# Tuning a nanobody against an Acinetobacter SPOR domain

The target is a SPOR domain-containing protein from Acinetobacter haemolyticus. Its site spans a helix carrying Ser, Ala, Arg and Glu side chains, the loops nearby and the adjoining strands. The binder is a 114-residue nanobody. Nothing here is measured: the structures are modelled, and every effect on binding is a computed judgment of the interface.

Target sequence: MVIVEAPSEASAPVSNDPAAAVAAEENPPQPHQASFILQVRSYPDPDSADARRAEIILNGLSADVVKSVENGKIWYRVVSGPYDSQDAAVAAQQTLQHSGIDSIVVKR

Starting nanobody: QVQLQESGGGLVQAGGSLRLSCAASGSISSNADMGWYRQAPGKQREFVAISVSRYPSYAGSVKGRFTISRDNAKNTVYLQMNSLEPEDTAVYYCNVFDGTLDYWGQGTQVTVSA

The two are predicted to dock like this:
Amino acid sequence: MVIVEAPSEASAPVSNDPAAAVAAEENPPQPHQASFILQVRSYPDPDSADARRAEIILNGLSADVVKSVENGKIWYRVVSGPYDSQDAAVAAQQTLQHSGIDSIVVKR
Amino acid sequence: QVQLQESGGGLVQAGGSLRLSCAASGSISSNADMGWYRQAPGKQREFVAISVSRYPSYAGSVKGRFTISRDNAKNTVYLQMNSLEPEDTAVYYCNVFDGTLDYWGQGTQVTVSA
């Protein structure tokens, strides 16, 4: 198991300011324990990412696709989470691994 | 540990068809990604088609003309290429992602003449 710190957790320093979530419809992130996600794979196209996301959901876990741009190219990263503890993320990782879906635990 | 053997490339006239095959050695999960990429001279390798588990997806430039399929019992992925155009000329590479590592074949040349 490899635990990777998410880049820029410090980008949300204000924790008790509900107004900081300007367009946020729900709750802005609150200062608390680190949260974790599973990174599964980045795909060159959205349909492939959606297919993998659906497989994770069929395993009873949440999943999402995060779009990013690297060197002018768009990537579609499949993630699962967030999880409130490392133990929860590892348990989810093991669930996916039993279905043949490998992932990396990342601290966010 | 996974070795990939591509076949089926060749020379074909525009409008023609080819079927590429890629056999993988070793044990591959049915949830592994198997797919095809291509590289034309002087260009970067680009996505063509992928089978995510059993769900196919395609680059926009090949949708409706190319069909990917896989036979998990034979650890083989296929690419049926119809209505070929000169811009499809490239070296076609088989790819398998087993959840941790990408494996690549040696490539097979597809040449589409006008």

Numbering is sequential along each chain, with no antibody scheme. Each variant alters the parent sequence, meaning the best nanobody so far, and is compared with it.

## CDR2 and the charged contacts

What does Ser53Tyr/Ser57Tyr/Asp102Gln do? In CDR2, Ser53 grazes target Arg52 and Glu55, while Ser57 hydrogen-bonds to target Asp45 and touches Ser48. The binder's Asp102, in CDR3, forms a salt bridge with target Arg41.

Prediction: a large loss, with no reliable pose. Two bulky rings and a missing charge are all plausible causes.

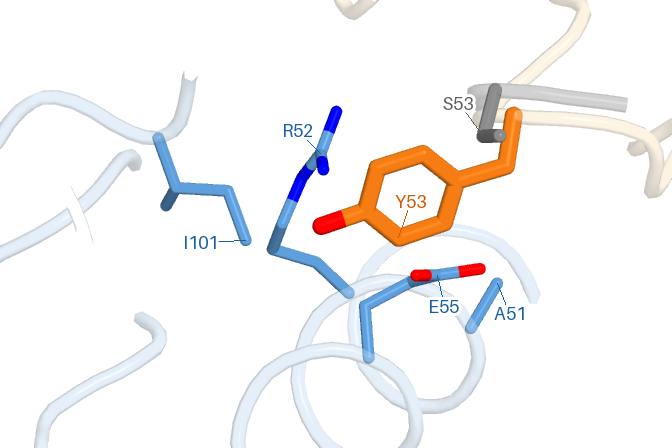
Ser53Tyr overlaid on the parent's pose near target Arg52 and Glu55, with the old side chain gray, the new one orange and target residues blue. These views use one predicted model apiece and draw its polar contacts as dashes; the description keeps to bonds found in a majority of the models.

How does Phe97Tyr fare? This CDR3 ring rests against target Arg41.

Prediction: essentially no change, so the parent sequence stays. Tyrosine keeps the packing and adds a hydrogen bond to the target's Val40 backbone, to no evident benefit.

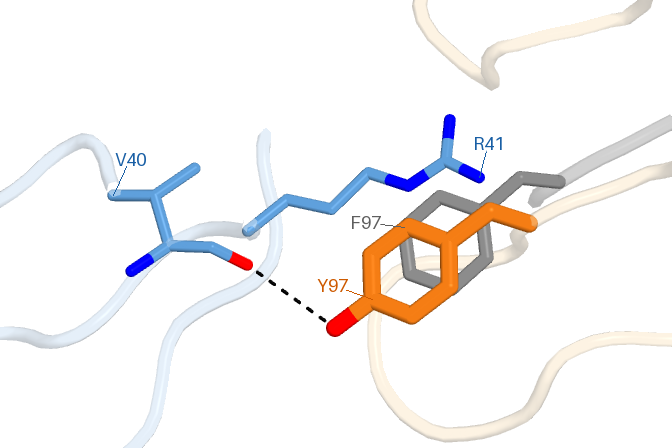
Phe97Tyr beside target Val40 and Arg41.

What about Val52Ile/Tyr55Phe in CDR2? Val52 sits against target Ser48, Ala51 and Arg52 on the helix, and Tyr55 also leans on Ala51.

Prediction: the effect is negative, and the placement becomes uncertain. The extra carbon may crowd the helix, or the tyrosine hydroxyl may be missed.

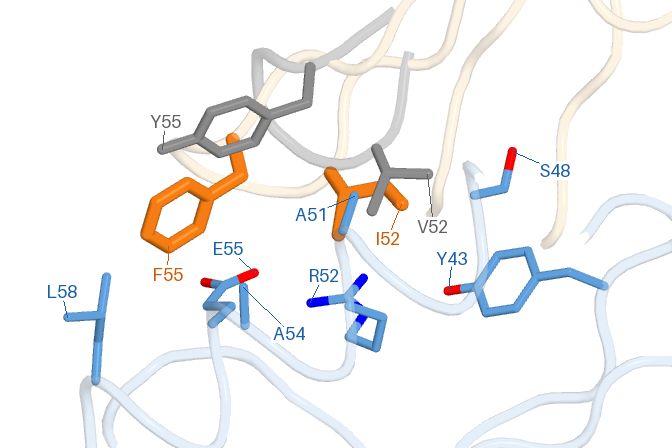
Val52Ile/Tyr55Phe near target Ser48, Ala51 and Arg52.

What happens with Asp33Leu/Ile50Leu/Tyr55Trp? Asp33, in CDR1, forms salt bridges with target Arg41 and Arg52 and hydrogen-bonds to Tyr43. Ile50, in CDR2, touches that same tyrosine, and Tyr55 meets target Ala51.

Prediction: a large loss, without a dependable pose. Removing a carboxylate from between two arginines is the likeliest cause, though the other substitutions may contribute.

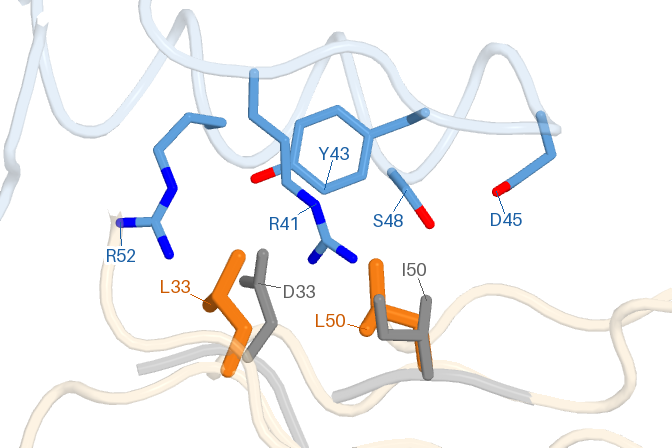
Asp33Leu/Ile50Leu overlaid on the parent's pose, with target Arg41, Tyr43 and Arg52.

And Tyr55His/Ser57Gln? Tyr55 covers target Ala51, while Ser57 contacts target Asp45 and Ser48.

Prediction: the effect is strongly negative, and no trustworthy pose emerges. Histidine offers less nonpolar surface, and glutamine may be too long for the space serine fills.

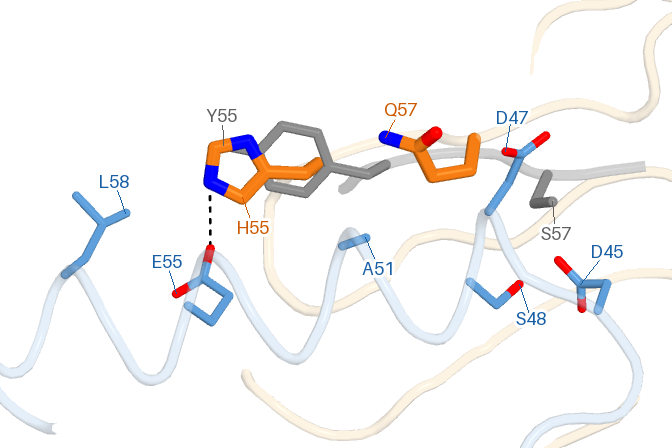
Tyr55His/Ser57Gln near target Asp45, Ser48 and Ala51.

## Along the target helix

What comes of Ser53Gly/Phe97Tyr? Ser53 only brushes target Arg52 and Glu55, and Phe97 lies against target Arg41.

Prediction: a large gain, making this the parent sequence. Tyr97 again reaches the target's Val40 backbone. Binder Asn31 gains side-chain hydrogen bonds to target Arg52 and Glu55, while losing touch with Ile101. Since Phe97Tyr alone is neutral, Gly53 seems decisive, perhaps by giving CDR1 room to settle against the helix.

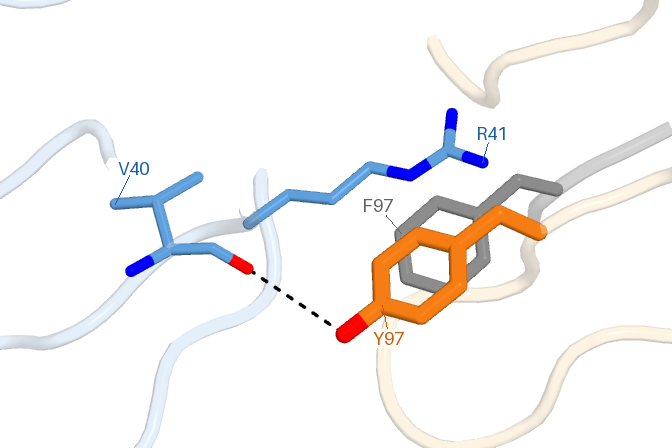
Phe97Tyr in the double variant, with target Val40 and Arg41.

How does Val52Ile/Thr100Phe compare? Val52 nestles against target Ser48, Ala51 and Arg52, whereas Thr100, in CDR3, has no consistent partner.

Prediction: a large loss, with the pose in doubt. This second setback involving Ile52 hints at a tight fit against the helix, but the effect of Phe100 cannot be separated out.

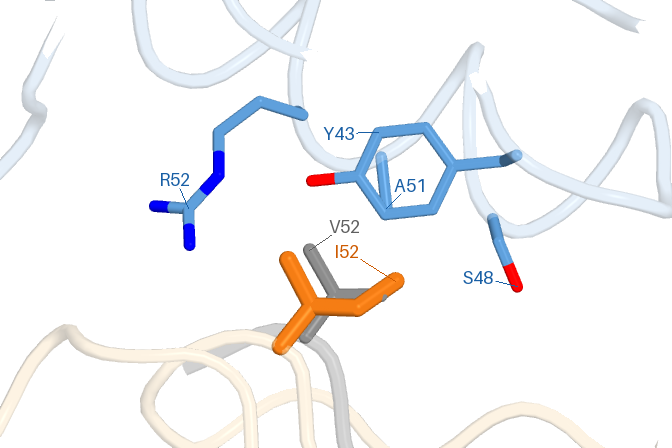
Val52Ile among target Tyr43, Ser48, Ala51 and Arg52.

What does Val52Ile/Tyr55Phe/Thr100Phe give? Val52 and Tyr55 share target Ala51, and Thr100 lacks a steady contact.

Prediction: the effect is strongly negative, again with no reliable placement. All three variants containing Ile52 lose ground, which suggests crowding, although it is never tested alone.

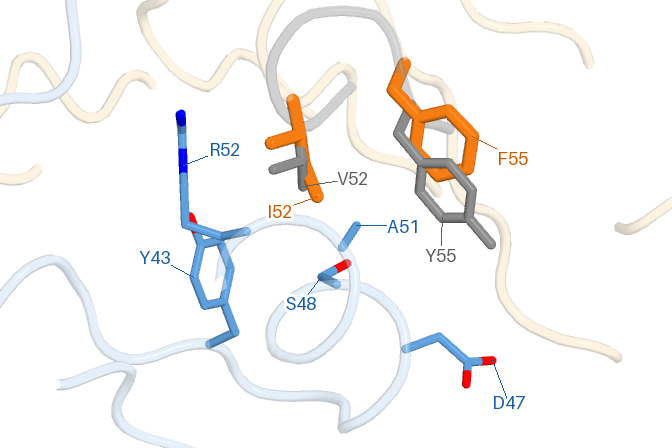
Val52Ile/Tyr55Phe near target Ser48, Ala51 and Arg52.

What follows from Ala32Leu/Ile50His? Ala32, in CDR1, skims target Arg52, and in this parent Ile50 rests on target Pro44.

Prediction: a large loss. His50 keeps the proline contact and hydrogen-bonds to target Ser48, while Leu32 still only skims Arg52. However, the hydrogen bonds from binder Asn31 to target Glu55 and from binder Tyr97 to target Val40 disappear. The larger side chains may nudge neighboring loops out of position.

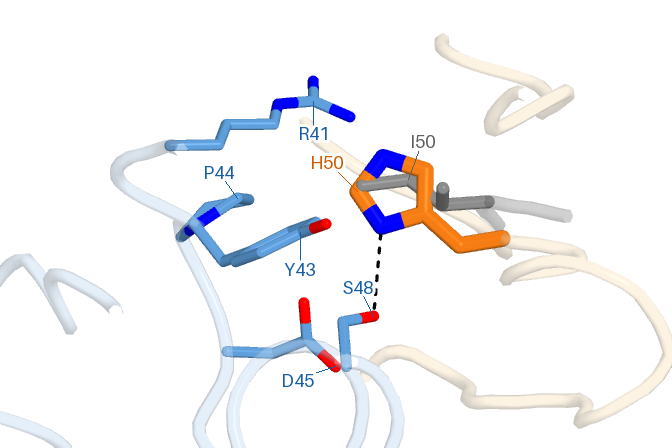
Ile50His near target Pro44 and Ser48.

What is the effect of Asn31Gly/Tyr55Phe? Asn31 hydrogen-bonds to target Arg52, Glu55 and the Ser99 backbone, and touches Gly100. Tyr55 lies on target Ala51.

Prediction: strongly negative. Gly31 retains only the backbone bond to Arg52, and Phe55 moves onto target Glu55. A new bond from binder Ser29 to the target's Gly100 backbone apparently cannot make up for the asparagine's network, though Phe55 may share the blame.

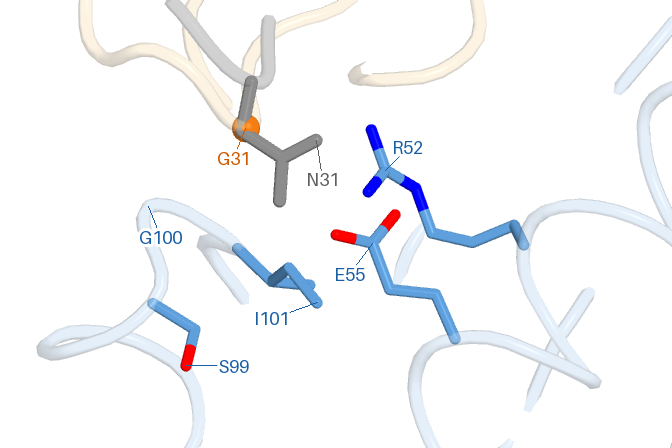
Asn31Gly near target Arg52, Glu55, Ser99 and Gly100.

What does Ser57Val do by itself? The serine hydrogen-bonds to target Asp45 and Ser48.

Prediction: a large loss. Valine touches target Asp47 and Ser48 but has no hydroxyl, which probably matters on this polar patch. Binder Phe47 also loses target Pro44, and binder Lys63 loses its salt bridge with target Asp47.

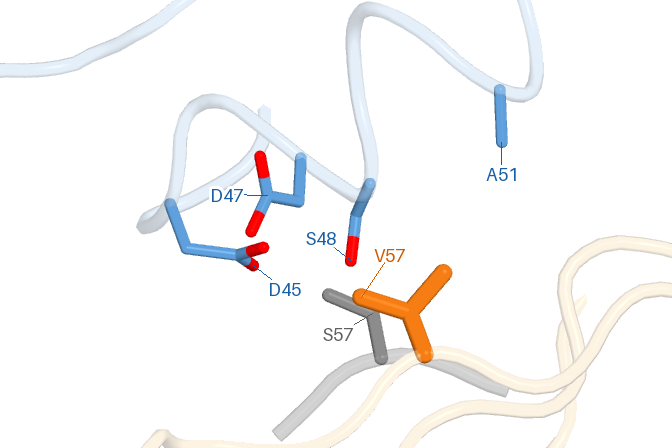
Ser57Val near target Asp45, Asp47 and Ser48.

How about Gly53Leu/Tyr55Ile? Gly53 makes only glancing contact with target Arg52, and Tyr55 covers Ala51.

Prediction: the effect is strongly negative, leaving no dependable pose. Leucine may fill the room that glycine opens, and isoleucine may be a poor stand-in for a flat ring.

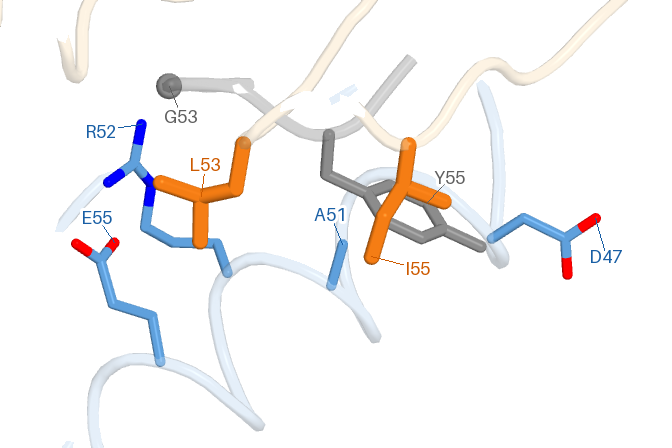
Gly53Leu/Tyr55Ile near target Ala51, Arg52 and Glu55.

## CDR3 and the rim of the site

Where does Ser57Val/Asp98Gln/Thr100Phe lead? Ser57 bonds to target Asp45 and Ser48. In CDR3, Asp98 just brushes the target's Asp102, and Thr100 has no steady partner.

Prediction: a gain, and this becomes the parent sequence. The pose shifts, with Phe100 lying against target Asp102, Ser103 and Ile104, and the backbone of binder Gly99 bonding to that aspartate. Val57 touches target Asp47 and Ser48, Gln98 remains peripheral, and binder Phe47 leaves target Pro44 and Asp45.

Because Ser57Val alone is a predicted loss, the CDR3 pair probably drives the gain. The new aromatic packing is the leading explanation, though Gln98 may help by removing a negative charge near the target's aspartate.

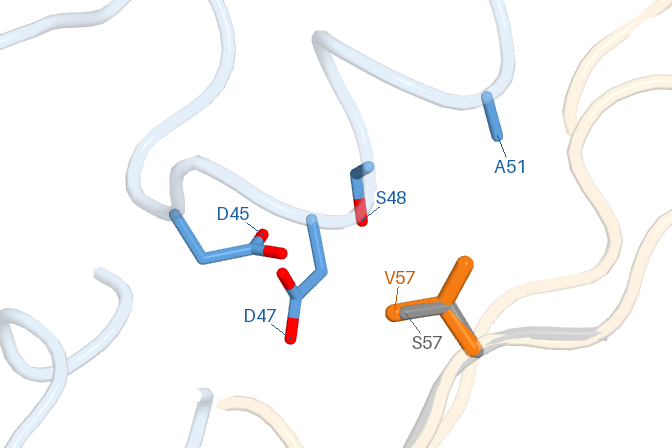
Ser57Val near target Asp47 and Ser48, with the parent overlaid on the variant's pose.

What results from Val52Thr/Gly99Gln/Asp102Ile? Val52 touches target Ser48, Ala51 and Arg52. Gly99 bonds through its backbone to the target's Asp102, and the binder's own Asp102 pairs with target Arg41.

Prediction: a large loss. The pose moves, Thr52 keeps only Ala51, and Ile102 finds no stable partner, though Gln99 preserves the backbone bond. Binder Arg54 gains a salt bridge with target Glu55 as binder Asn31 lets go of it. Thinner helix packing and the broken Arg41 pairing probably outweigh that addition.

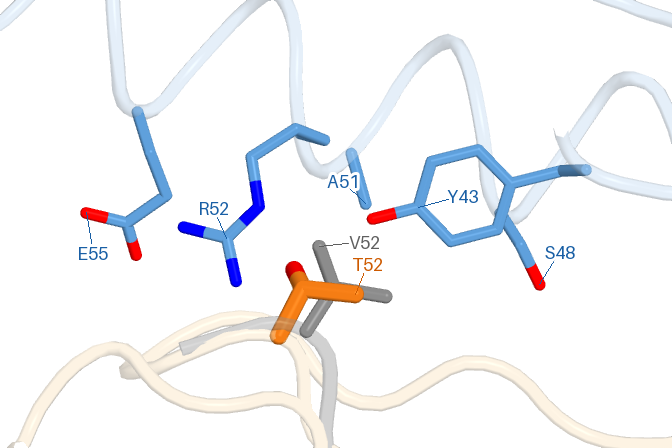
Val52Thr near target Ser48, Ala51 and Arg52, with the parent overlaid on the variant's pose.

How does Asn31Ala/Asp33Asn/Phe100Met turn out? Asn31 bonds to target Arg52, Glu55 and Ser99, Asp33 to target Arg41, Tyr43 and Arg52, and Phe100 covers target Asp102 through Ile104.

Prediction: the effect is strongly negative, with no reliable pose. Hydrogen bonds, a charge and an aromatic ring go together, so any of them could be responsible.

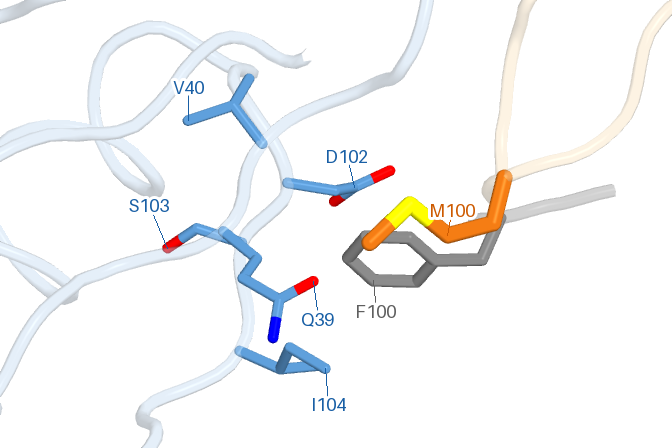
Phe100Met near target Asp102, Ser103 and Ile104.

What about Asp33Phe/Asp102Ile? Both binder aspartates pair with target Arg41, and Asp33 also engages target Arg52 and Tyr43.

Prediction: a large loss, and the placement is uncertain. Nonpolar replacements probably leave the arginines without countercharges, consistent with every other variant that removes either aspartate.

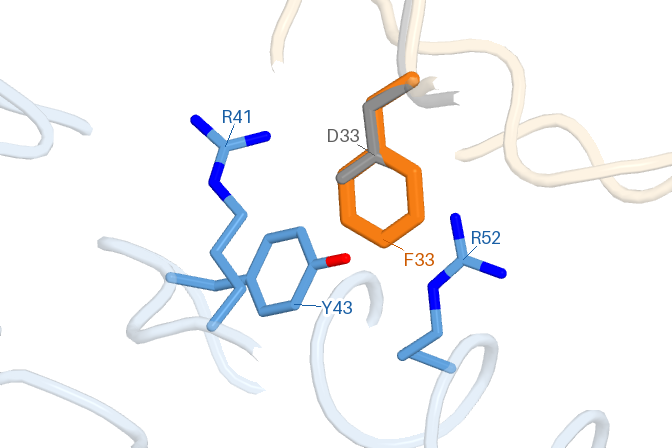
Asp33Phe overlaid on the parent's pose among target Arg41, Tyr43 and Arg52.

What does Val57Thr change? Val57 rests against target Asp47 and Ser48.

Prediction: the effect is positive, and the substitution is kept. Threonine preserves both contacts and adds a hydrogen bond to Ser48, likely because it pairs valine's shape with a hydroxyl. In the framework, binder Phe47 regains target Pro44 and Asp45, and Tyr37 joins it on Pro44. CDR1 gives up contacts from Ser29 to target Gly100 and from Asn31 to target Ile101.

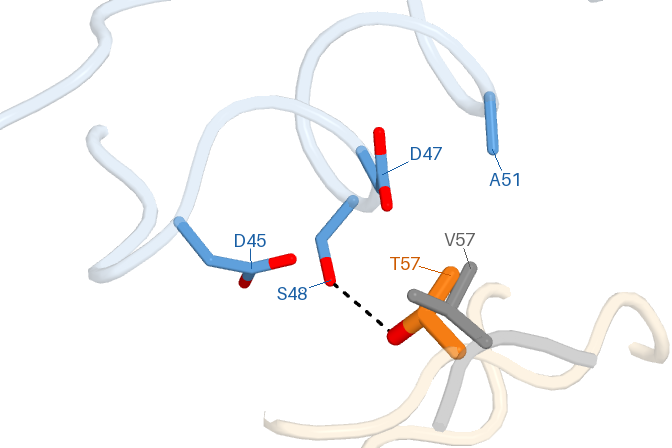
Val57Thr near target Asp45, Asp47 and Ser48.

## The assembled interface

The best design carries Ser53Gly/Ser57Thr/Phe97Tyr/Asp98Gln/Thr100Phe. It shows a large predicted gain over the start, and its interface is modelled with confidence.

Final nanobody: QVQLQESGGGLVQAGGSLRLSCAASGSISSNADMGWYRQAPGKQREFVAISVGRYPTYAGSVKGRFTISRDNAKNTVYLQMNSLEPEDTAVYYCNVYQGFLDYWGQGTQVTVSA

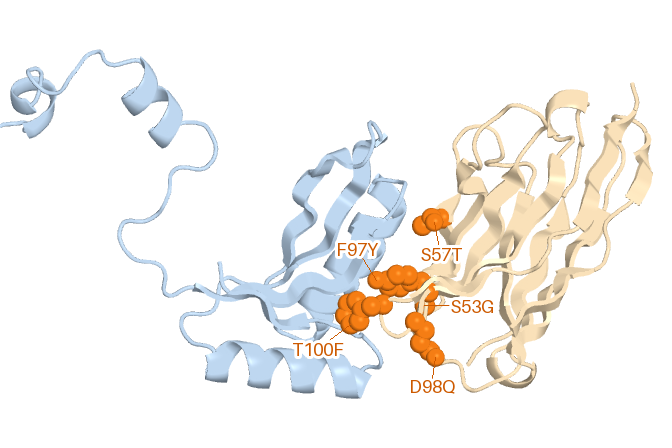
The final complex, with the target pale blue, the binder pale orange and the substituted side chains as orange spheres.

The predictions favor a polar core. Binder Asp33 and Asp102 supply countercharges for target Arg41, with Asp33 also holding Arg52 and Tyr43. Binder Asn31 hydrogen-bonds to target Arg52, Glu55 and Ser99.

Against the target helix, they favor a close fit: valine at binder position 52, glycine at 53, tyrosine at 55 and a small hydroxyl-bearing residue at 57, where threonine beats valine. Binder Ile50 and the framework rings Tyr37 and Phe47 cover target Pro44. In CDR3, either phenylalanine or tyrosine at 97 suits target Arg41, while Phe100, introduced alongside Gln98, extends the interface to target Ile104.

They disfavor removing the core aspartates or asparagine, and adding bulk at binder positions 32, 50, 52 or 53, although that evidence comes from combined substitutions. An extra hydrogen bond does not guarantee a predicted gain, especially when established contacts are lost along the way.